# Substitutions in a minibinder against a HicB-like antitoxin

The target was a bacterial protein, the HicB-like antitoxin of toxin-antitoxin system domain-containing protein.

Target sequence: MLKSLLPIMIEKDEDGVYVVECPVFSGCYSQGKTMDEALKNIKEVITICLEEKENKKILKDYHPKELSFLTLSYA

Starting binder sequence: SIISYVLITVDDLDEAGTVTVRFIFPDEDELEALFEDDPNNSISADITVPAGEDVIIEAERDGDTLTMRVYDSNGNELDVPARVQ

This is the structural model for those sequences.
Amino acid sequence: MLKSLLPIMIEKDEDGVYVVECPVFSGCYSQGKTMDEALKNIKEVITICLEEKENKKILKDYHPKELSFLTLSYA
Amino acid sequence: SIISYVLITVDDLDEAGTVTVRFIFPDEDELEALFEDDPNNSISADITVPAGEDVIIEAERDGDTLTMRVYDSNGNELDVPARVQ
């Protein structure tokens, strides 16, 4: 049985707030004043997202071999 | 610029998971090379997340230097070999 690993995108905005998103599920984002708070909050949002049958199916099939993340420089 | 990722386990099974992660910080004139198998200005590692744990991965480009740091859920840095291109 394969373990599902979810990627979480984390950034710190201009006000020092951590903004987090799980791009696997639609609308799955949160924030926190500290890294620990933001991660706790996104885990709660993921739990809510997984109450939907569509998201459970997405998670069941989500087994990427590689995850690549790109930072583009825009003026 | 720092991209941080958290790999979390959503299954309640007592089993570790593994995935390769790659961070790409291209120069402005390298955008067409982004779809190569091993693009320049990239750093990657094979990440094993123990059962019931999270892993936080931080990657950064500072000039010509690429670094990756991997932490467990307690904030302890893990010794994970990274590959730089």

All structures and binding effects described here were computed, and none was measured.

## Round 1: V19H

V19H, in the binder's second strand, reduced predicted binding relative to the starting design, which remained the reference. Val19 had rested against target Leu5, Glu66 and Leu67, whereas the histidine variant could not be placed reliably on the target. A polar ring was probably a poor partner for the leucines.

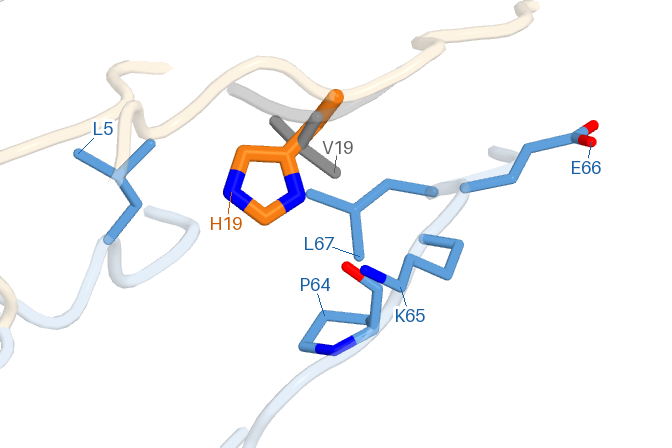
V19H beside target Leu5, Glu66 and Leu67, with the old side chain gray, the new one orange and target residues blue. These views use one predicted model apiece and draw its polar contacts as dashes; the description keeps to bonds found in a majority of the models.

## Round 2: V19M

At the same position, V19M was predicted to be neutral and was not retained. Methionine preserved the contacts with target Leu5 and Leu67 and exchanged Glu66 for Pro64. Taken with the histidine result, this suggested that nonpolar character mattered more here than exact shape.

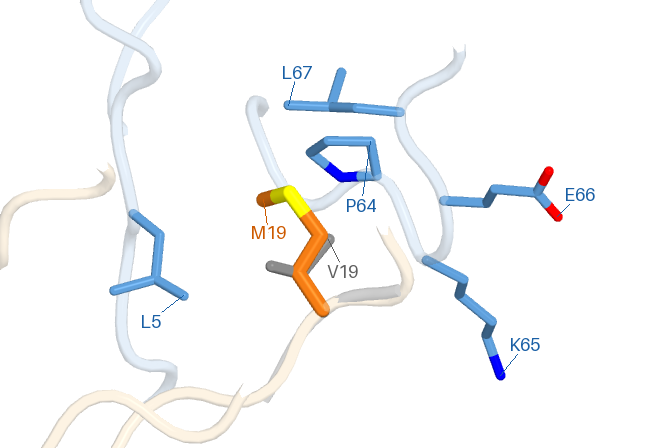
V19M among target Leu5, Pro64, Glu66 and Leu67.

## Round 3: T20N

Predicted affinity fell with T20N, and the reference stood. Binder Thr20, in the second strand, had formed backbone hydrogen bonds with target Lys65 and Leu67 while lying against Glu66. No dependable complex emerged with asparagine. Threonine's branched side chain favors an extended backbone, so its replacement may have loosened the strand pairing.

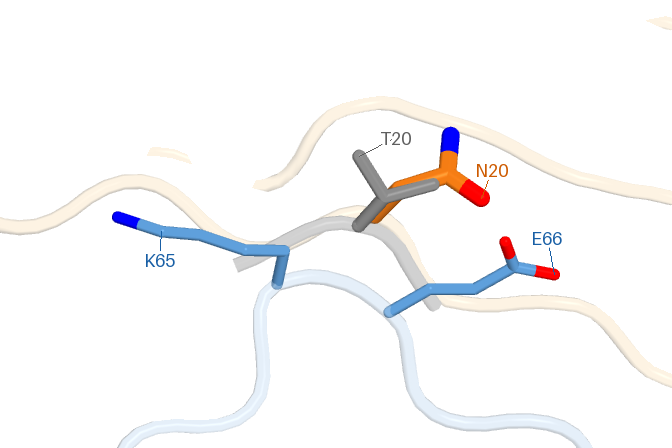
T20N next to target Lys65 and Glu66.

## Round 4: E28R and G52Q

The combination of E28R and G52Q ranked lower and was set aside. Glu28, in the binder's first helix, had only grazed target Ser73, and Gly52, in its fourth strand, had no lasting target contact. The variant's binding geometry was uncertain, and these sparse contacts neither explained the loss nor assigned it to either substitution.

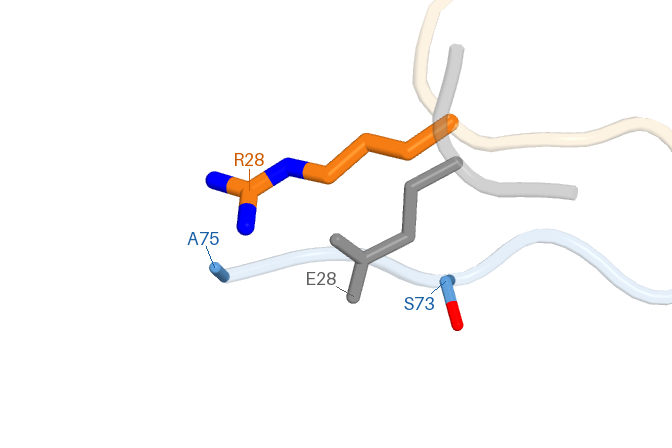
E28R near target Ser73 and Ala75.

## Round 5: S4Q

S4Q, in the first strand, left predicted binding essentially unchanged and was not adopted. Binder Ser4 had shared a backbone hydrogen bond with target Ile10, while Gln4 merely brushed target Met9. That bond at the end of the strand therefore appeared dispensable.

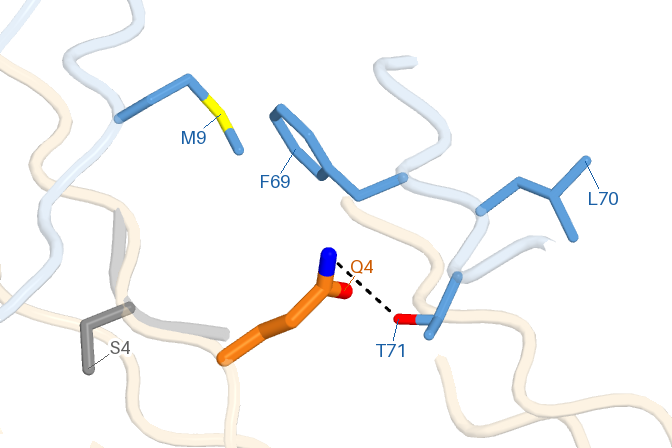
S4Q near target Met9, Phe69 and Thr71, with the old binder superimposed on the new pose.

## Round 6: F25L

F25L was predicted to be tolerated, without an advantage that would change the reference. Both residues at this second-strand position made only glancing contact with target Thr71, suggesting that the aromatic ring contributed little to recognition. Elsewhere, binder Ile8 gained a contact with target Ile8.

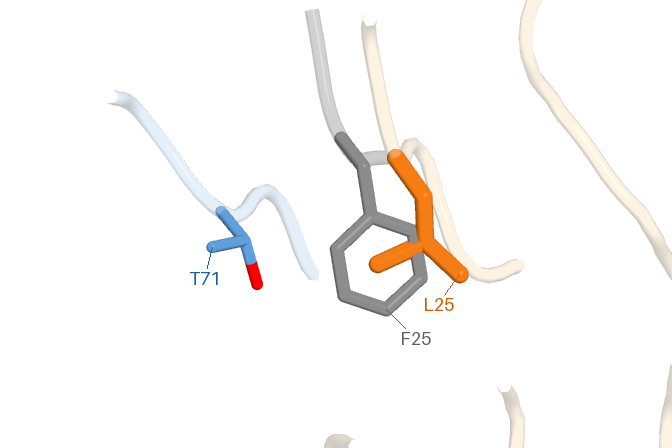
F25L beside target Thr71.

## Round 7: P26L

P26L improved predicted binding, and the variant became the reference. Pro26, in the binder's second strand, had lain against target Leu70. Leucine kept that contact and added backbone hydrogen bonds with target Thr71 and Ser73. Nearby, binder Glu28 gained a backbone bond to target Ser73 and a contact with Tyr74.

Proline lacks an amide hydrogen and restricts the backbone, so it often interrupts a sheet. Its removal probably let the pairing continue toward the target's C terminus.

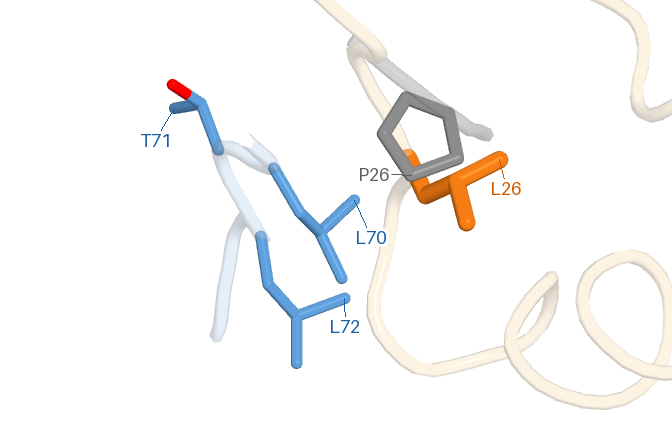
P26L alongside target Leu70, Thr71 and Leu72.

## Round 8: L31V and V49K

Together, L31V and V49K were predicted to be severely damaging, and both were dropped. Leu31 in the binder's first helix had touched target Leu72, and Val49 in its third strand had touched target Leu5. The variant had no well-defined bound position. Shortening one hydrophobic side chain or bringing a charge beside a leucine could each have been costly, but the effects were not separated.

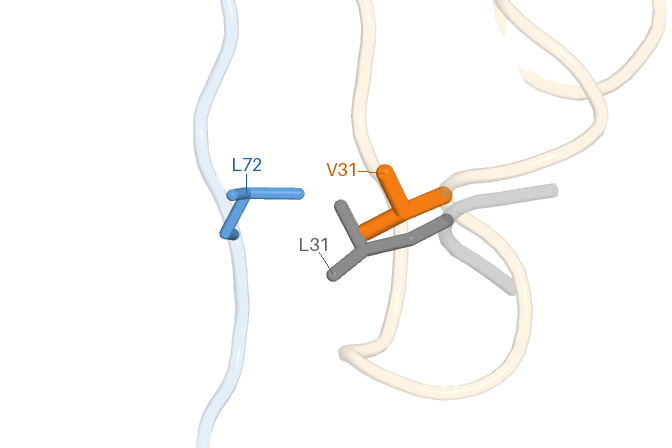
L31V facing target Leu72.

## Round 9: I2P

The I2P variant ranked level with the reference and did not replace it. Neither isoleucine nor proline at this early first-strand position engaged the target consistently, which may explain the tolerance. Binder Leu7 lost its contact with target Pro7 at no evident cost.

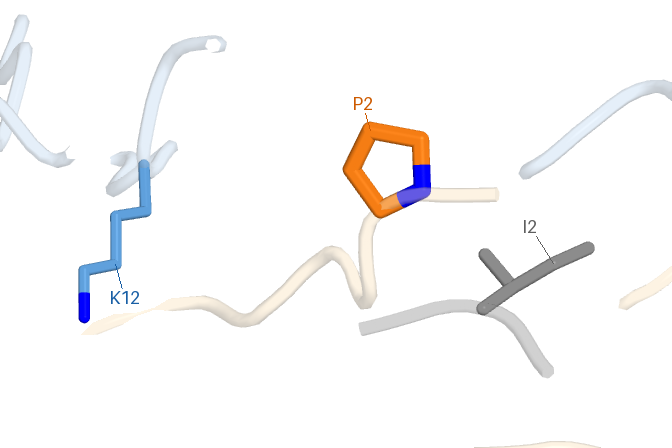
I2P and target Lys12, with the old binder superimposed on the new pose.

## Round 10: D11L

Predicted affinity rose with D11L, which was carried forward. Asp11, in the loop after the binder's first strand, had lacked a stable partner on the target. Leu11 reached target Leu6 and Leu59 and formed a backbone hydrogen bond with target Ser4. This leucine patch presumably suited a hydrocarbon better than a carboxylate, which is costly to remove from water.

The first strand also rearranged. Binder Tyr5 left target Met9 and Phe69 to contact Ile10 and bond with its backbone, while binder Val6 gave up its backbone bond to target Ile8 and met Met9. The pattern suggested that the strand pairing had slipped by one residue.

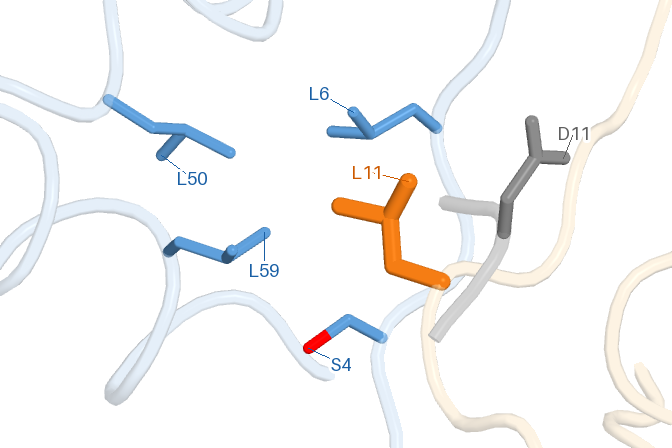
D11L near target Ser4, Leu6 and Leu59, with the old binder superimposed on the new pose.

## Round 11: I2K and E28P

Pairing I2K with E28P sharply reduced predicted binding, so neither was kept. Binder Ile2 had lightly touched target Thr71 and Ser73, while binder Glu28 had bonded to the Ser73 backbone and leaned on Tyr74. No credible bound arrangement was obtained for the variant. Proline could have disrupted the backbone pairing at position 28, although a contribution from the lysine could not be excluded.

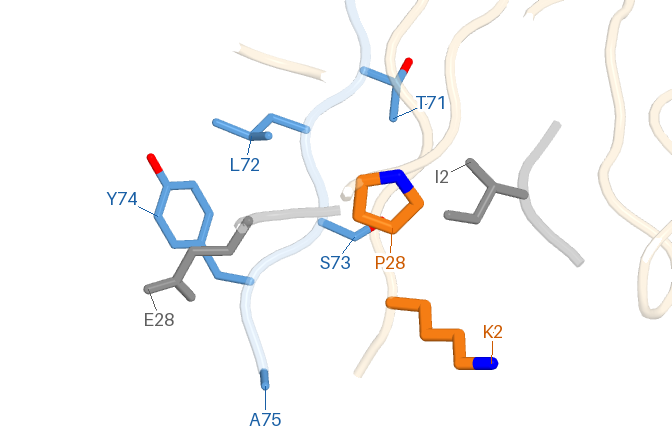
E28P and I2K with target Thr71 through Ala75, the variant overlaid on the earlier design's pose.

## Round 12: V6F

V6F was predicted to be strongly deleterious and was discarded. In the reference, Val6 of the binder's first strand sat against target Met9 and Phe69; with phenylalanine, the binder's placement became unreliable. The site was hydrophobic, but it probably lacked room for a rigid aromatic ring.

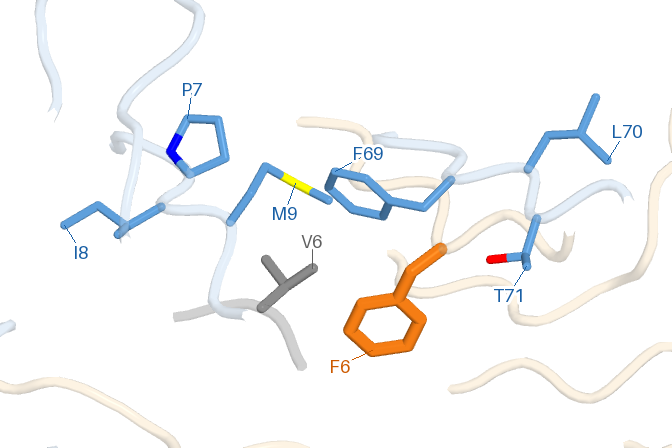
V6F near target Met9 and Phe69, the variant overlaid on the earlier design's pose.

## Round 13: V10N

With V10N, predicted binding improved greatly, giving a new reference. Asparagine, like valine before it, contacted target Leu5 from the end of the binder's first strand. Binder Asp12 gained a backbone hydrogen bond with target Leu2, while binder Tyr5 lost its bond with target Ile10. Asparagine readily adopts turn conformations and may have eased the passage into the loop, but this exchange of contacts did not account for the size of the gain.

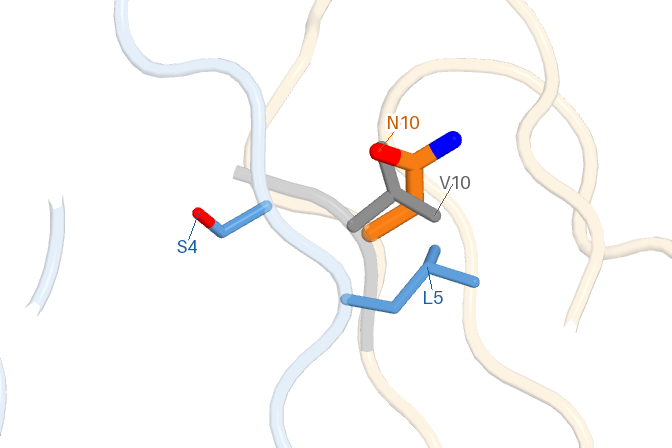
V10N beside target Ser4 and Leu5.

## Round 14: T18A

The T18A variant ranked far lower, leaving the reference in place. Thr18, in the binder's second strand, had made only marginal contact with target Leu5, yet alanine yielded no trustworthy complex. So slight a contact could not explain the result. Threonine may instead have supported the binder's own structure through its hydroxyl group or its preference for strands.

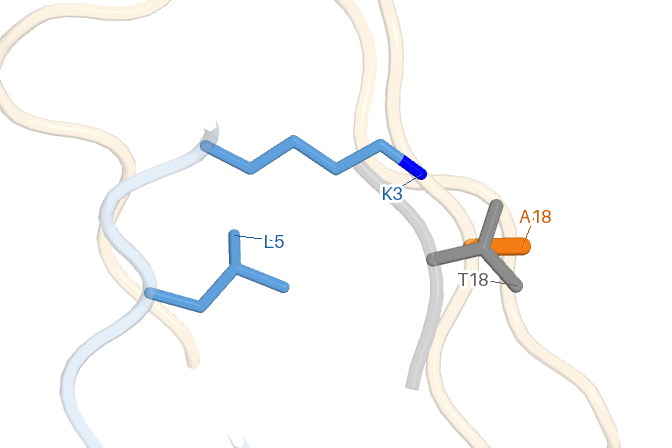
T18A near target Lys3 and Leu5.

## Round 15: Y5R and D37G

Y5R and D37G were jointly predicted to be beneficial, and both entered the reference. In the binder's first strand, Tyr5 had skimmed target Ile8, Met9 and Ile10. Arg5 settled against Ile10 and restored the backbone hydrogen bond with it, plausibly using the nonpolar stem of its side chain for the packing. Binder loop position 37 had no persistent target contact before or after. The visible change was thus at position 5, but neither substitution was tested alone.

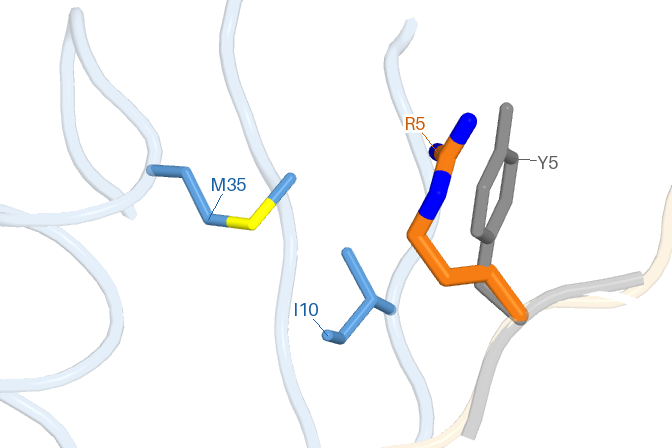
Y5R with target Ile10 and Met35.

## Round 16: L31I

Predicted affinity held steady with L31I, which was not taken forward. Leu31 in the binder's first helix had rested on target Leu72, whereas isoleucine made only light contact with Leu72 and Tyr74. A similarly sized hydrophobic residue seemed sufficient, even with a looser fit.

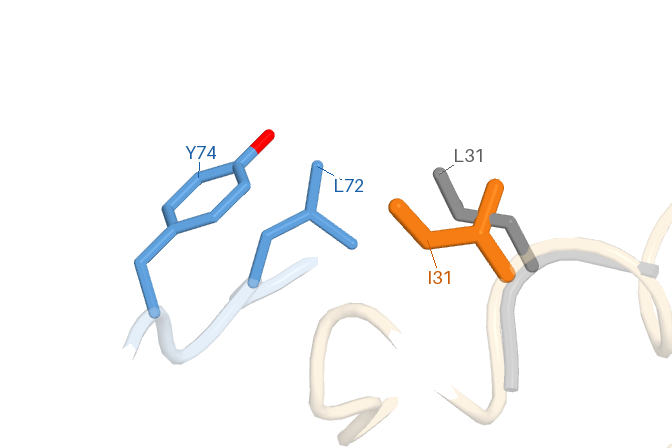
L31I near target Leu72 and Tyr74.

## Round 17: T18S and D27E

The second-strand substitutions T18S and D27E were together predicted to be neutral, and the reference was retained. Binder Ser18 brushed target Leu5 as threonine had. Binder Glu27 kept aspartate's faint contact with target Ser73 and also grazed Leu72. The contrast with T18A hinted that a hydroxyl at position 18 was useful, although compensation by D27E remained possible.

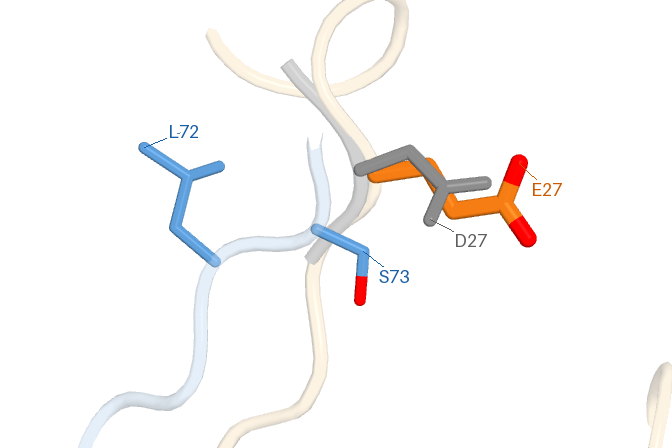
D27E beside target Leu72 and Ser73.

## The final design and the target's preferences

The best design overall was that of round 15, carrying Y5R, V10N, D11L, P26L and D37G. It ranked far higher than the start, and its interface was predicted with confidence.

Final binder sequence: SIISRVLITNLDLDEAGTVTVRFIFLDEDELEALFEGDPNNSISADITVPAGEDVIIEAERDGDTLTMRVYDSNGNELDVPARVQ

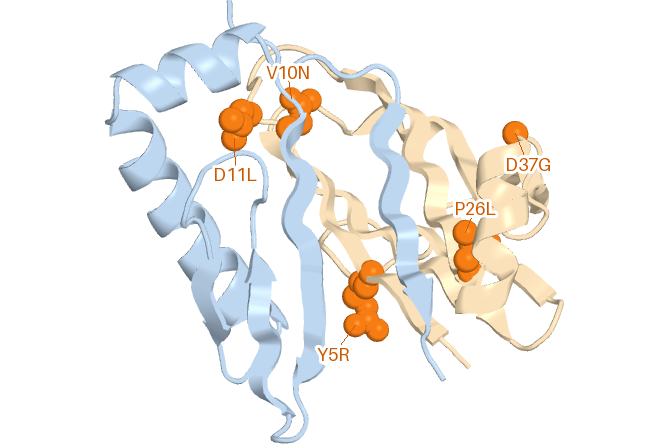
The final complex, with the target pale blue, the binder pale orange and side chains that differ from the start as orange spheres.

The predictions favored a binder that paired strands with both ends of the target chain. Binder Arg5, Leu7, Thr9 and Leu11 bonded to the backbones of target Ile10, Ile8, Leu6 and Ser4, respectively. Binder Thr20, Arg22, Ile24, Leu26 and Glu28 followed the target backbone from Lys65 to Ser73. Along this stretch, residues suited to strands were preferred: threonine over asparagine at position 20, and leucine over proline at 26.

Around this framework, the favored design matched nonpolar surfaces. It placed Leu11 against target Leu6 and Leu59, a compact Val6 against target Met9 and Phe69, and Val19 against target Leu5 and Leu67. Methionine also served at binder position 19, and either leucine or isoleucine at 31. Polar residues had their places too, with asparagine preferred at 10 and apparently a hydroxyl at 18. Salt bridges joined binder Arg22 to target Glu66 and binder Asp54 to target Lys43, though neither was probed.

The predictions argued against a bulky ring at binder position 6, aspartate at 11, alanine at 18 and histidine at 19. They also disfavored E28R with G52Q, L31V with V49K, and I2K with E28P, but only as pairs.